# Mutations in a nanobody against PqqD

The target, pyrroloquinoline quinone biosynthesis peptide chaperone PqqD: MNWGLQERPAIRPPARMKFDALRKQELLLLPERIVQLNETAGAILRLCDGQRTVGELTRELEAKYGQTGLQDDIAEFLTQAAEEGWVERCP

The starting nanobody, numbered sequentially along its chain: DVQLVESGGGLVQAGGSLRLSCAASGFTSSTIALYWGRQAPGKGREWVSGIEYKSGDTAYASSVKGRFTISRDNAKNTLYLQMNNLKPEDTALYYCAKATVGKVSRRFNYIIIYWGQGTQVTVSS

Structure prediction before any mutation:
């Protein structure tokens, strides 16, 4: 399911973010697995606070990286993250 | 769905051998690595040995090199660890792990690492 610009993604417990400073690695921790994320994927998940809309987090990341046109890639990542059970839509 | 189930652990005398097995729910094109780790009592997790999936290249921790051999059987979806010349310091819970790649776009990608519950190896002097 595609994410609309007004939807509010949140990391779904018990998933939680951790930065591994020793390996310089963004991680998403789950009970029986660990997800190693590249910097940009980790940046999306750190903004999934249940308060930002997809539109808001897209603008924030576009400003951070000096790029435009990230919305489709971000929505596709959020779709995959929801399918994996990492994020949910908040009302 | 990914499941990893270890077996073959037990009590063995120092100098002895054991062969560990790890049954997996499949080795797919998204699989990039398979490996064994261990956790000794009161210590953190230690990487032991791994196989890069596509190349078959193997690597070993220095503490086990020359004594342990990692291998796999893709037809049976099974990872093995042959452990020879076992020492008391090899006593640990041994677990297998699988790394799979998830790539959404060139900008946003990730690797998922799964592990099993482990099988106990106890080496007596």
């Amino acid at each position: 399911m595609n994410w609309g610009l007004q939807e509010r993604p949140a990391i779904r417990p018990p998933a939680r973010m951790k930065f591994d400073a020793l390996r310089k690695q963004e991680l998403l921790l789950l009970p029986e697995r660990i997800v190693q994320l590249n910097e940009t994927a980790g940046a999306i998940l750190r903004l999934c606070d249940g308060q930002r809309t997809v539109g808001e987090l897209t603008r924030e990341l576009e400003a951070k990286y000096g790029q435009t046109g990230l919305q489709d890639d971000i929505a596709e990542f959020l779709t995959q993250a929801a399918e994996e059970g990492w994020v949910e839509r908040c009302p | 769905d990914v499941q990893l189930v270890e077996s073959g652990g037990g009590l063995v005398q120092a100098g002895g051998s054991l062969r560990l097995s790890c049954a997996a729910s499949g080795f797919t094109s998204s699989t990039i690595a398979l490996y064994w780790g261990r956790q000794a009592p009161g210590k953190g997790r230690e990487w032991v040995s791994g196989i890069e999936y596509k190349s078959g290249d193997t690597a070993y921790a220095s503490s086990v090199k020359g004594r342990f051999t990692i291998s796999r059987d893709n037809a049976k979806n099974t990872l093995y660890l042959q452990m020879n010349n076992l020492k008391p310091e090899d006593t640990a819970l041994y677990y297998c792990a699988k790394a799979t790649v998830g790539k959404v776009s060139r900008r946003f990608n990730y690797i998922i690492i799964y592990w099993g519950q482990g099988t106990q190896v106890t080496v007596s002097s």

All structures and binding effects here were computed, not measured, and may be mistaken.

## Threonine in place of Asn109

The first design put threonine in place of Asn109, in the binder's CDR3 loop, which touched target Asn38 and hydrogen-bonded to it through the backbone. The mutation seemed to leave predicted affinity higher, and this became the working design. Threonine kept the backbone bonding and added a side-chain hydrogen bond to Asn38, probably steadying the loop.

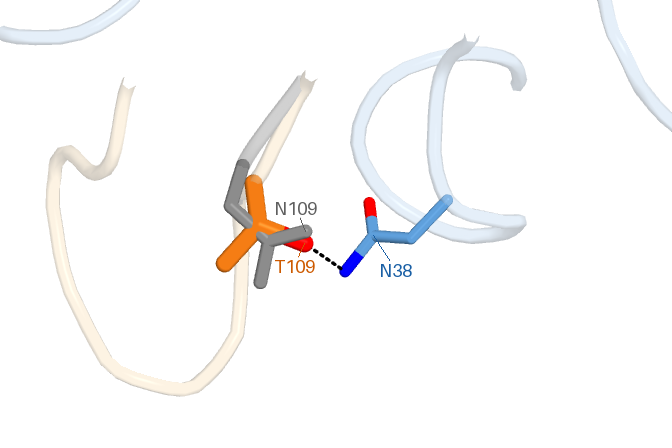
Binder Asn109 (gray) and its threonine replacement (orange) beside target Asn38 (blue). Dashes in these pictures mark polar contacts in a single prediction; the text counts only contacts that most of the models share.

## Histidine in place of Phe108

Histidine replaced binder Phe108, which nestled against Thr40, Ala41, Ile44, Asp73 and Ile74 on the target's helices. The model indicated a far weaker interface, with no reliable placement of the binder. Histidine was probably too polar for this largely hydrophobic pocket.

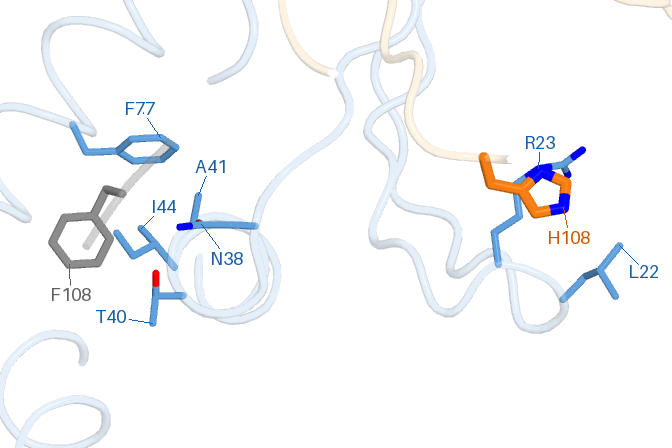
Histidine in place of Phe108, overlaid on the earlier pose, near target Thr40, Ala41 and Ile44.

## Histidine in place of Val104, serine in place of Arg107

Histidine replaced binder Val104, which touched target Glu76, Phe77 and Gln80. Serine replaced binder Arg107, which salt-bridged target Asp73, touched Leu70, and hydrogen-bonded to Gln67 and, through its backbone, Asn38 and Thr40. Predicted binding fell far below that of the working design. No dependable complex emerged, and the mutations' effects could not be separated.

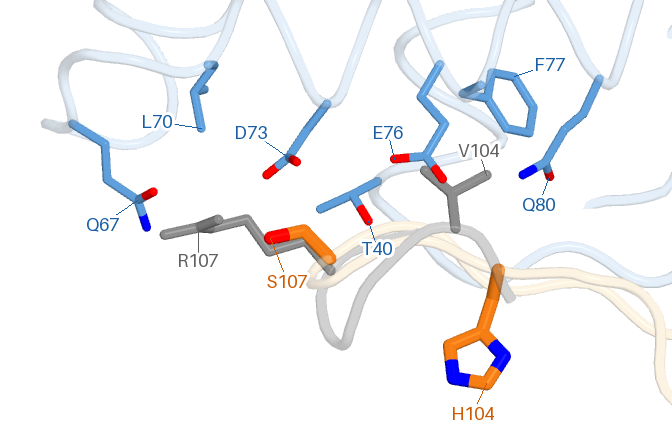
Binder His104 and Ser107 with target Gln67, Asp73, Glu76 and Phe77.

## Leucine in place of Ile112

Leucine replaced binder Ile112, which rested against target Arg33, Val35 and Trp86. This seemed to hurt predicted binding badly, leaving the binder's position uncertain. The contacts did not explain why so modest a change cost so much.

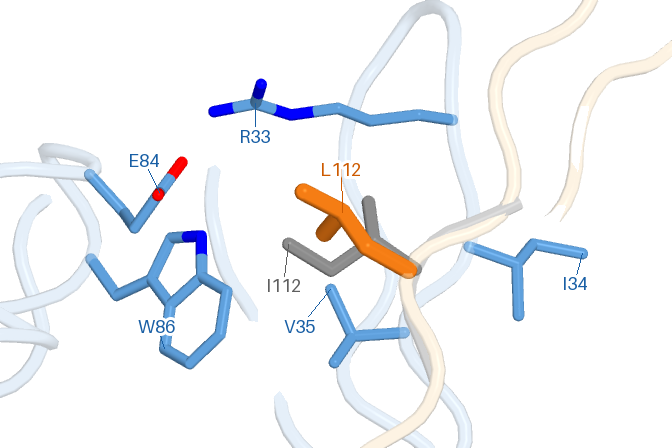
Leucine in place of Ile112 near target Arg33, Val35 and Trp86.

## Lysine in place of Phe108, tryptophan in place of Tyr110

Lysine replaced the binder's pocket-filling Phe108, and tryptophan replaced its Tyr110, which touched target Val35, Leu37, Phe77 and Trp86. Together they appeared to leave computed affinity far lower, without a trustworthy structure. Burying lysine's charge was a plausible cause, though this design isolated neither mutation.

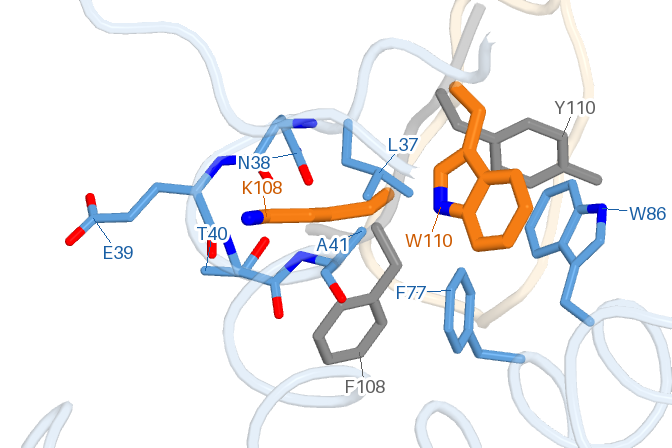
Binder Lys108 and Trp110, overlaid on the earlier pose, near target Leu37, Thr40, Phe77 and Trp86.

## Arginine in place of Ser105, glutamine in place of Ile112

Arginine replaced binder Ser105, which hydrogen-bonded to target Asp73, and glutamine replaced binder Ile112, against target Arg33, Val35 and Trp86. The model indicated a stronger interface, and both mutations joined the working design.

Arginine formed salt bridges with target Asp73 and Glu76. Glutamine hydrogen-bonded to target Arg33, Glu84 and Trp86 while still touching Val35. Nearby, binder Tyr110 lost contact with target Phe77 and gained a hydrogen bond to Glu84. Better polar pairing at either mutated site could have explained the gain.

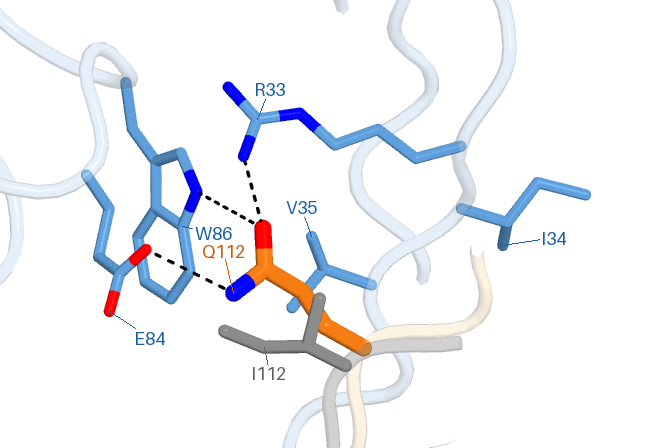
Glutamine in place of Ile112 among target Arg33, Glu84 and Trp86.

## Alanine in place of Phe108

Alanine replaced binder Phe108, whose contacts now included target Phe77. Modelled binding was far weaker than for the working design, and no convincing arrangement emerged. A methyl group presumably left the pocket mostly empty.

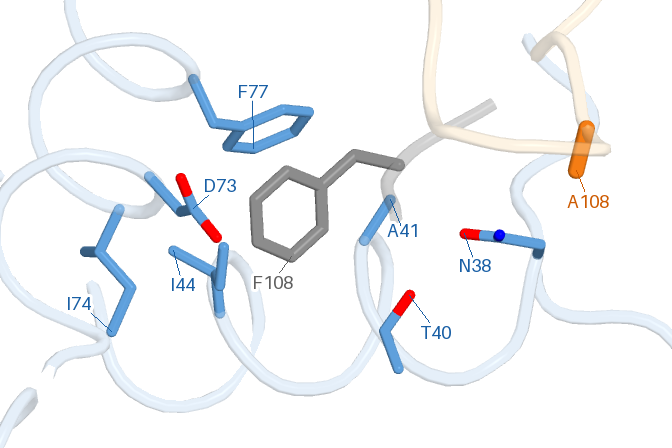
Alanine in place of Phe108, overlaid on the earlier pose, near target Ile44, Ile74 and Phe77.

## Arginine in place of Phe108

Arginine replaced binder Phe108 between the target's helices, beside Ile44 and Asp73. It seemed to harm predicted binding severely, and the complex was unresolved. Any attraction to Asp73 probably could not repay burying a charge among hydrophobic side chains.

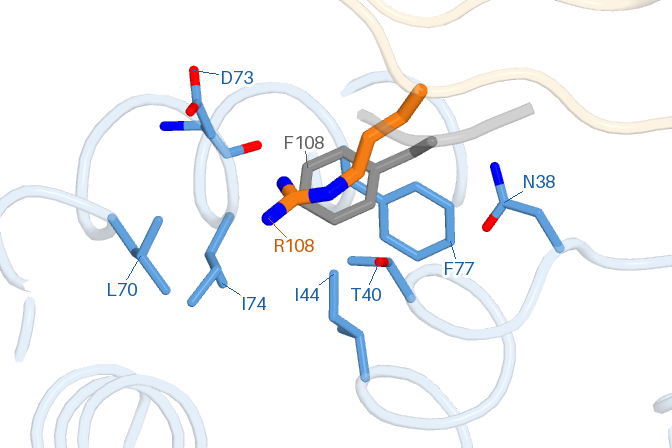
Arginine in place of Phe108 near target Ile44, Asp73 and Ile74.

## Lysine in place of Val104

Lysine replaced binder Val104, which lay against the target helix at Glu76, Phe77 and Gln80. This appeared to leave predicted affinity much lower. Lysine only grazed Gln80, suggesting a loss of compact packing that a new hydrogen bond from binder Tyr114 to target Arg33 could not offset.

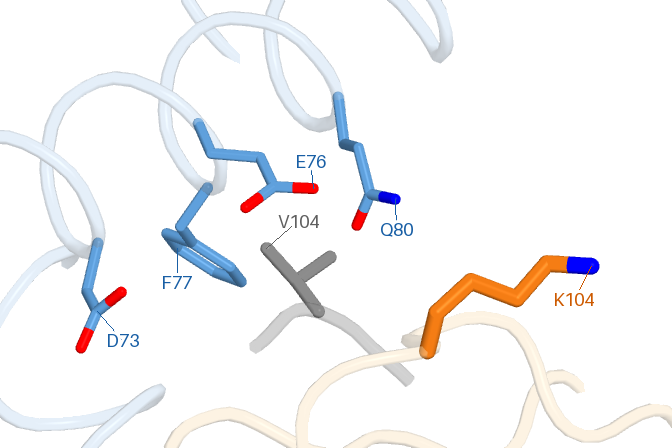
Lysine in place of Val104 near target Glu76, Phe77 and Gln80.

## Proline in place of Ile113

Proline replaced binder Ile113, whose backbone hydrogen-bonded to that of Ile34 in a target strand. The model reported a greatly weakened interface and could not settle the binder's position. Proline lacks an amide hydrogen and restricts the backbone, so it likely disrupted the strand pairing.

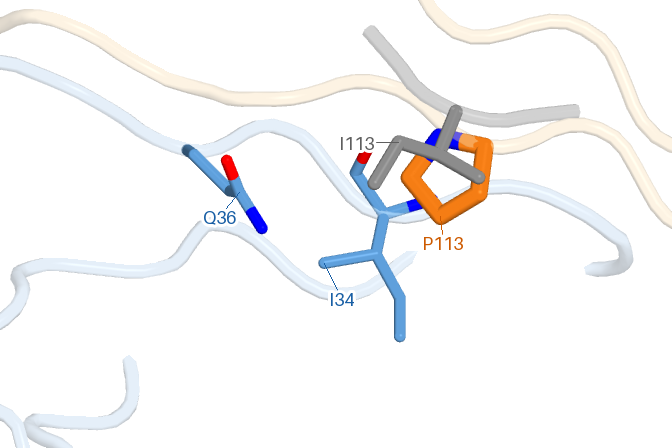
Proline in place of Ile113, overlaid on the earlier pose, beside target Ile34 and Gln36.

## Proline in place of Phe108

Proline replaced binder Phe108, the ring seated against target Ile44, Ile74 and Phe77. Computed binding strength was far below the working design's. Proline merely brushed target Asn38, and binder Arg107 lost its hydrogen bonds to target Thr40 and Gln67. The mutation apparently both vacated the pocket and distorted the loop.

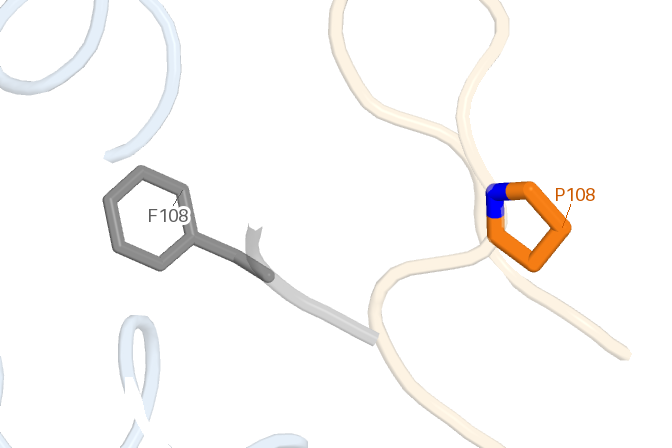
Proline in place of Phe108, with the old binder overlaid on the new pose.

## Tryptophan in place of Tyr110

Tryptophan alone replaced binder Tyr110, which touched target Val35, Leu37, Gln80 and Trp86 and hydrogen-bonded to Gln80 and Glu84. It seemed to help predicted binding and entered the working design. The larger ring gave up those hydrogen bonds but reached target Phe77, suggesting that hydrophobic coverage mattered more here. This also pointed to lysine as the problem in the earlier pairing.

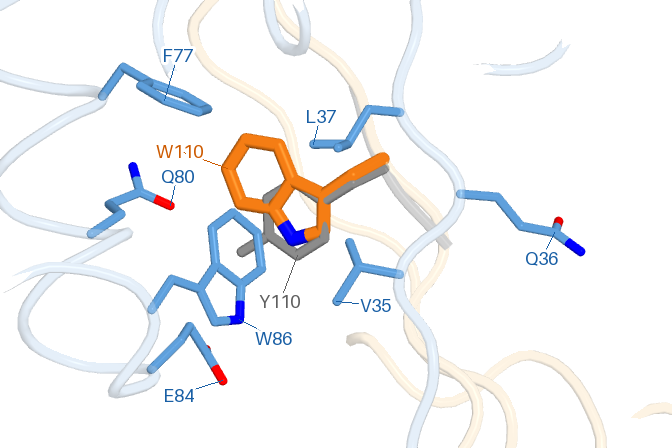
Tryptophan in place of Tyr110 among target Val35, Leu37, Phe77 and Trp86.

## Tyrosine in place of Arg105

Tyrosine replaced binder Arg105, which salt-bridged target Asp73 and Glu76. The mutation appeared to leave modelled affinity lower. Tyrosine still touched Asp73 but formed no salt bridge; a bulky, uncharged ring perhaps suited this acidic surface poorly.

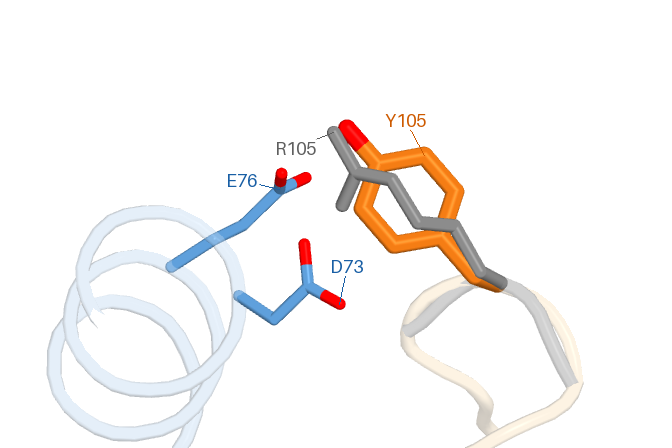
Tyrosine in place of Arg105 beside target Asp73 and Glu76.

## Arginine in place of Val104

Arginine replaced binder Val104, now against target Asp73, Glu76 and Phe77. According to the model, the interface weakened sharply. Despite the nearby acids, arginine made no lasting contact with the target. Like lysine, it was probably too long and polar to sit where valine had.

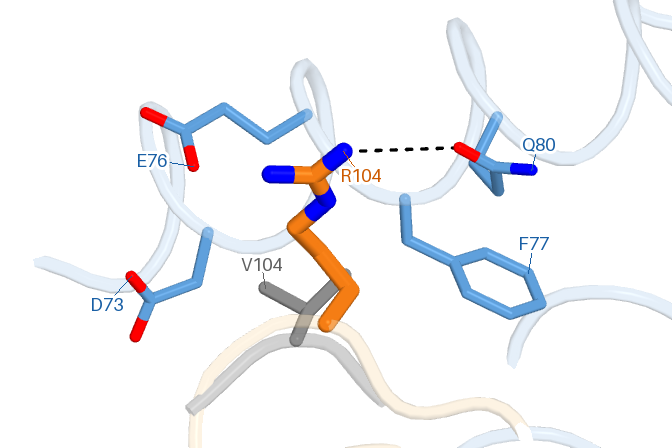
Arginine in place of Val104 near target Asp73, Glu76 and Phe77.

## Isoleucine in place of Gln112

Isoleucine returned in place of binder Gln112, which hydrogen-bonded to target Arg33, Glu84 and Trp86. Predicted binding was far poorer than for the working design, with no reliable structure. Glutamine's polar bonds therefore seemed important in this background, although earlier designs had accommodated isoleucine.

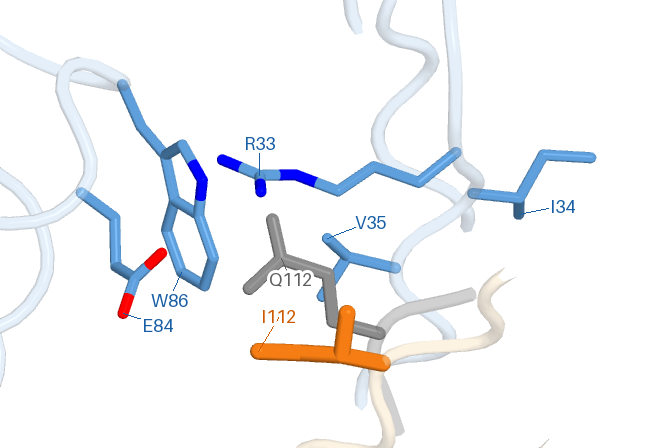
Isoleucine in place of Gln112 near target Arg33, Glu84 and Trp86.

## Aspartate in place of Gln112, glutamate in place of Ile113

Aspartate replaced binder Gln112, a partner of target Arg33, Glu84 and Trp86, and glutamate replaced binder Ile113, paired with target Ile34. The combination seemed to damage computed binding heavily, leaving the pose in doubt. Repulsion from target Glu84 or poorer packing against Ile34 may have contributed.

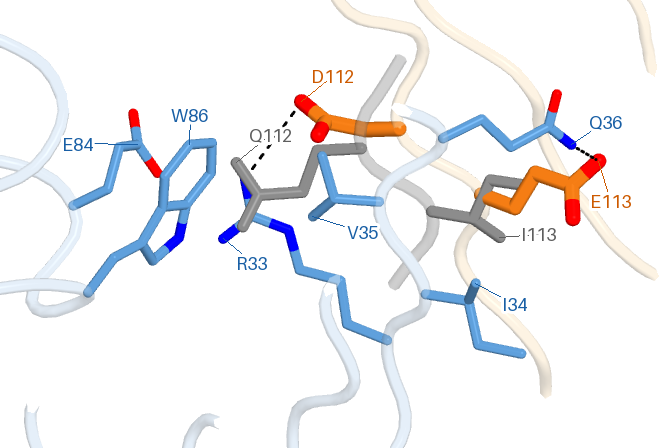
Binder Asp112 and Glu113 near target Arg33, Ile34 and Glu84.

## Lysine in place of Arg105

Lysine replaced binder Arg105, opposite target Asp73 and Glu76. This appeared to leave predicted affinity about where it was, and the working design kept arginine. Lysine bridged only to Asp73, suggesting that the Glu76 link added little.

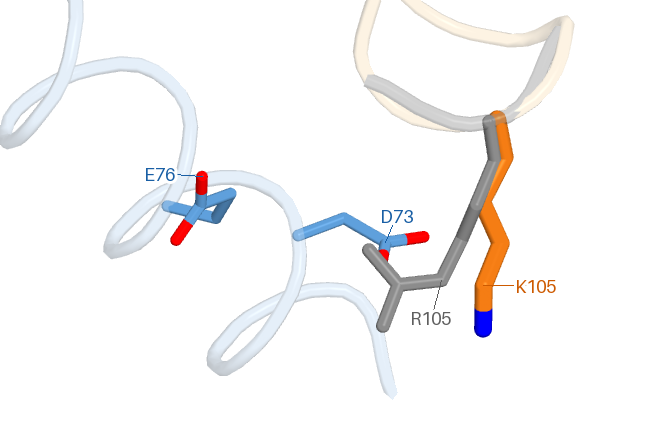
Lysine in place of Arg105 beside target Asp73 and Glu76.

## Serine in place of Arg105, leucine in place of Arg107

Serine replaced binder Arg105 and leucine replaced binder Arg107; each arginine had salt-bridged target Asp73. The model indicated an interface of about equal strength, and the working design stayed unchanged. Serine scarcely reached Asp73, while leucine kept the backbone hydrogen bonds to target Asn38 and Thr40. The salt bridges thus seemed dispensable, so tyrosine's cost at position 105 may have come from its bulk.

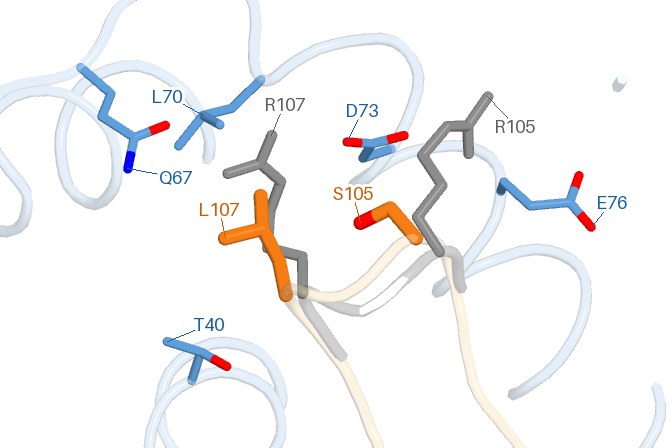
Binder Ser105 and Leu107 near target Thr40, Asp73 and Glu76.

## What the predictions favored

The best design carried Arg105, Thr109, Trp110 and Gln112, and was predicted to bind far better than the start, with a confidently modelled interface.

Its sequence: DVQLVESGGGLVQAGGSLRLSCAASGFTSSTIALYWGRQAPGKGREWVSGIEYKSGDTAYASSVKGRFTISRDNAKNTLYLQMNNLKPEDTALYYCAKATVGKVRRRFTWIQIYWGQGTQVTVSS

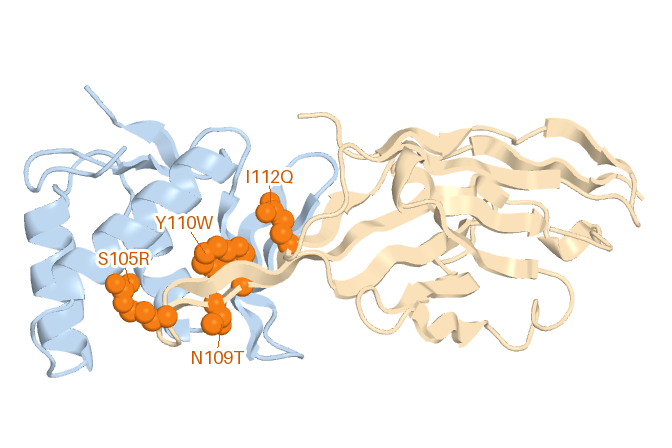
The final complex, with the target pale blue, the binder pale orange and the mutated side chains as orange spheres.

The predictions favored a CDR3 that paired its backbone with target Ile34, Gln36 and Asn38 and anchored hydrophobic side chains alongside. On the binder, that meant phenylalanine at 108 for the helical pocket, tryptophan at 110 between strand and helix, and compact valine at 104. Neutral hydrogen-bonding side chains were preferred at 109 (threonine) and 112 (glutamine), whereas positive charge at 105 and 107 appeared optional.

They disfavored small, polar or charged residues at 108, proline at 108 or 113, long basic side chains at 104, tyrosine at 105, and leucine or isoleucine at 112.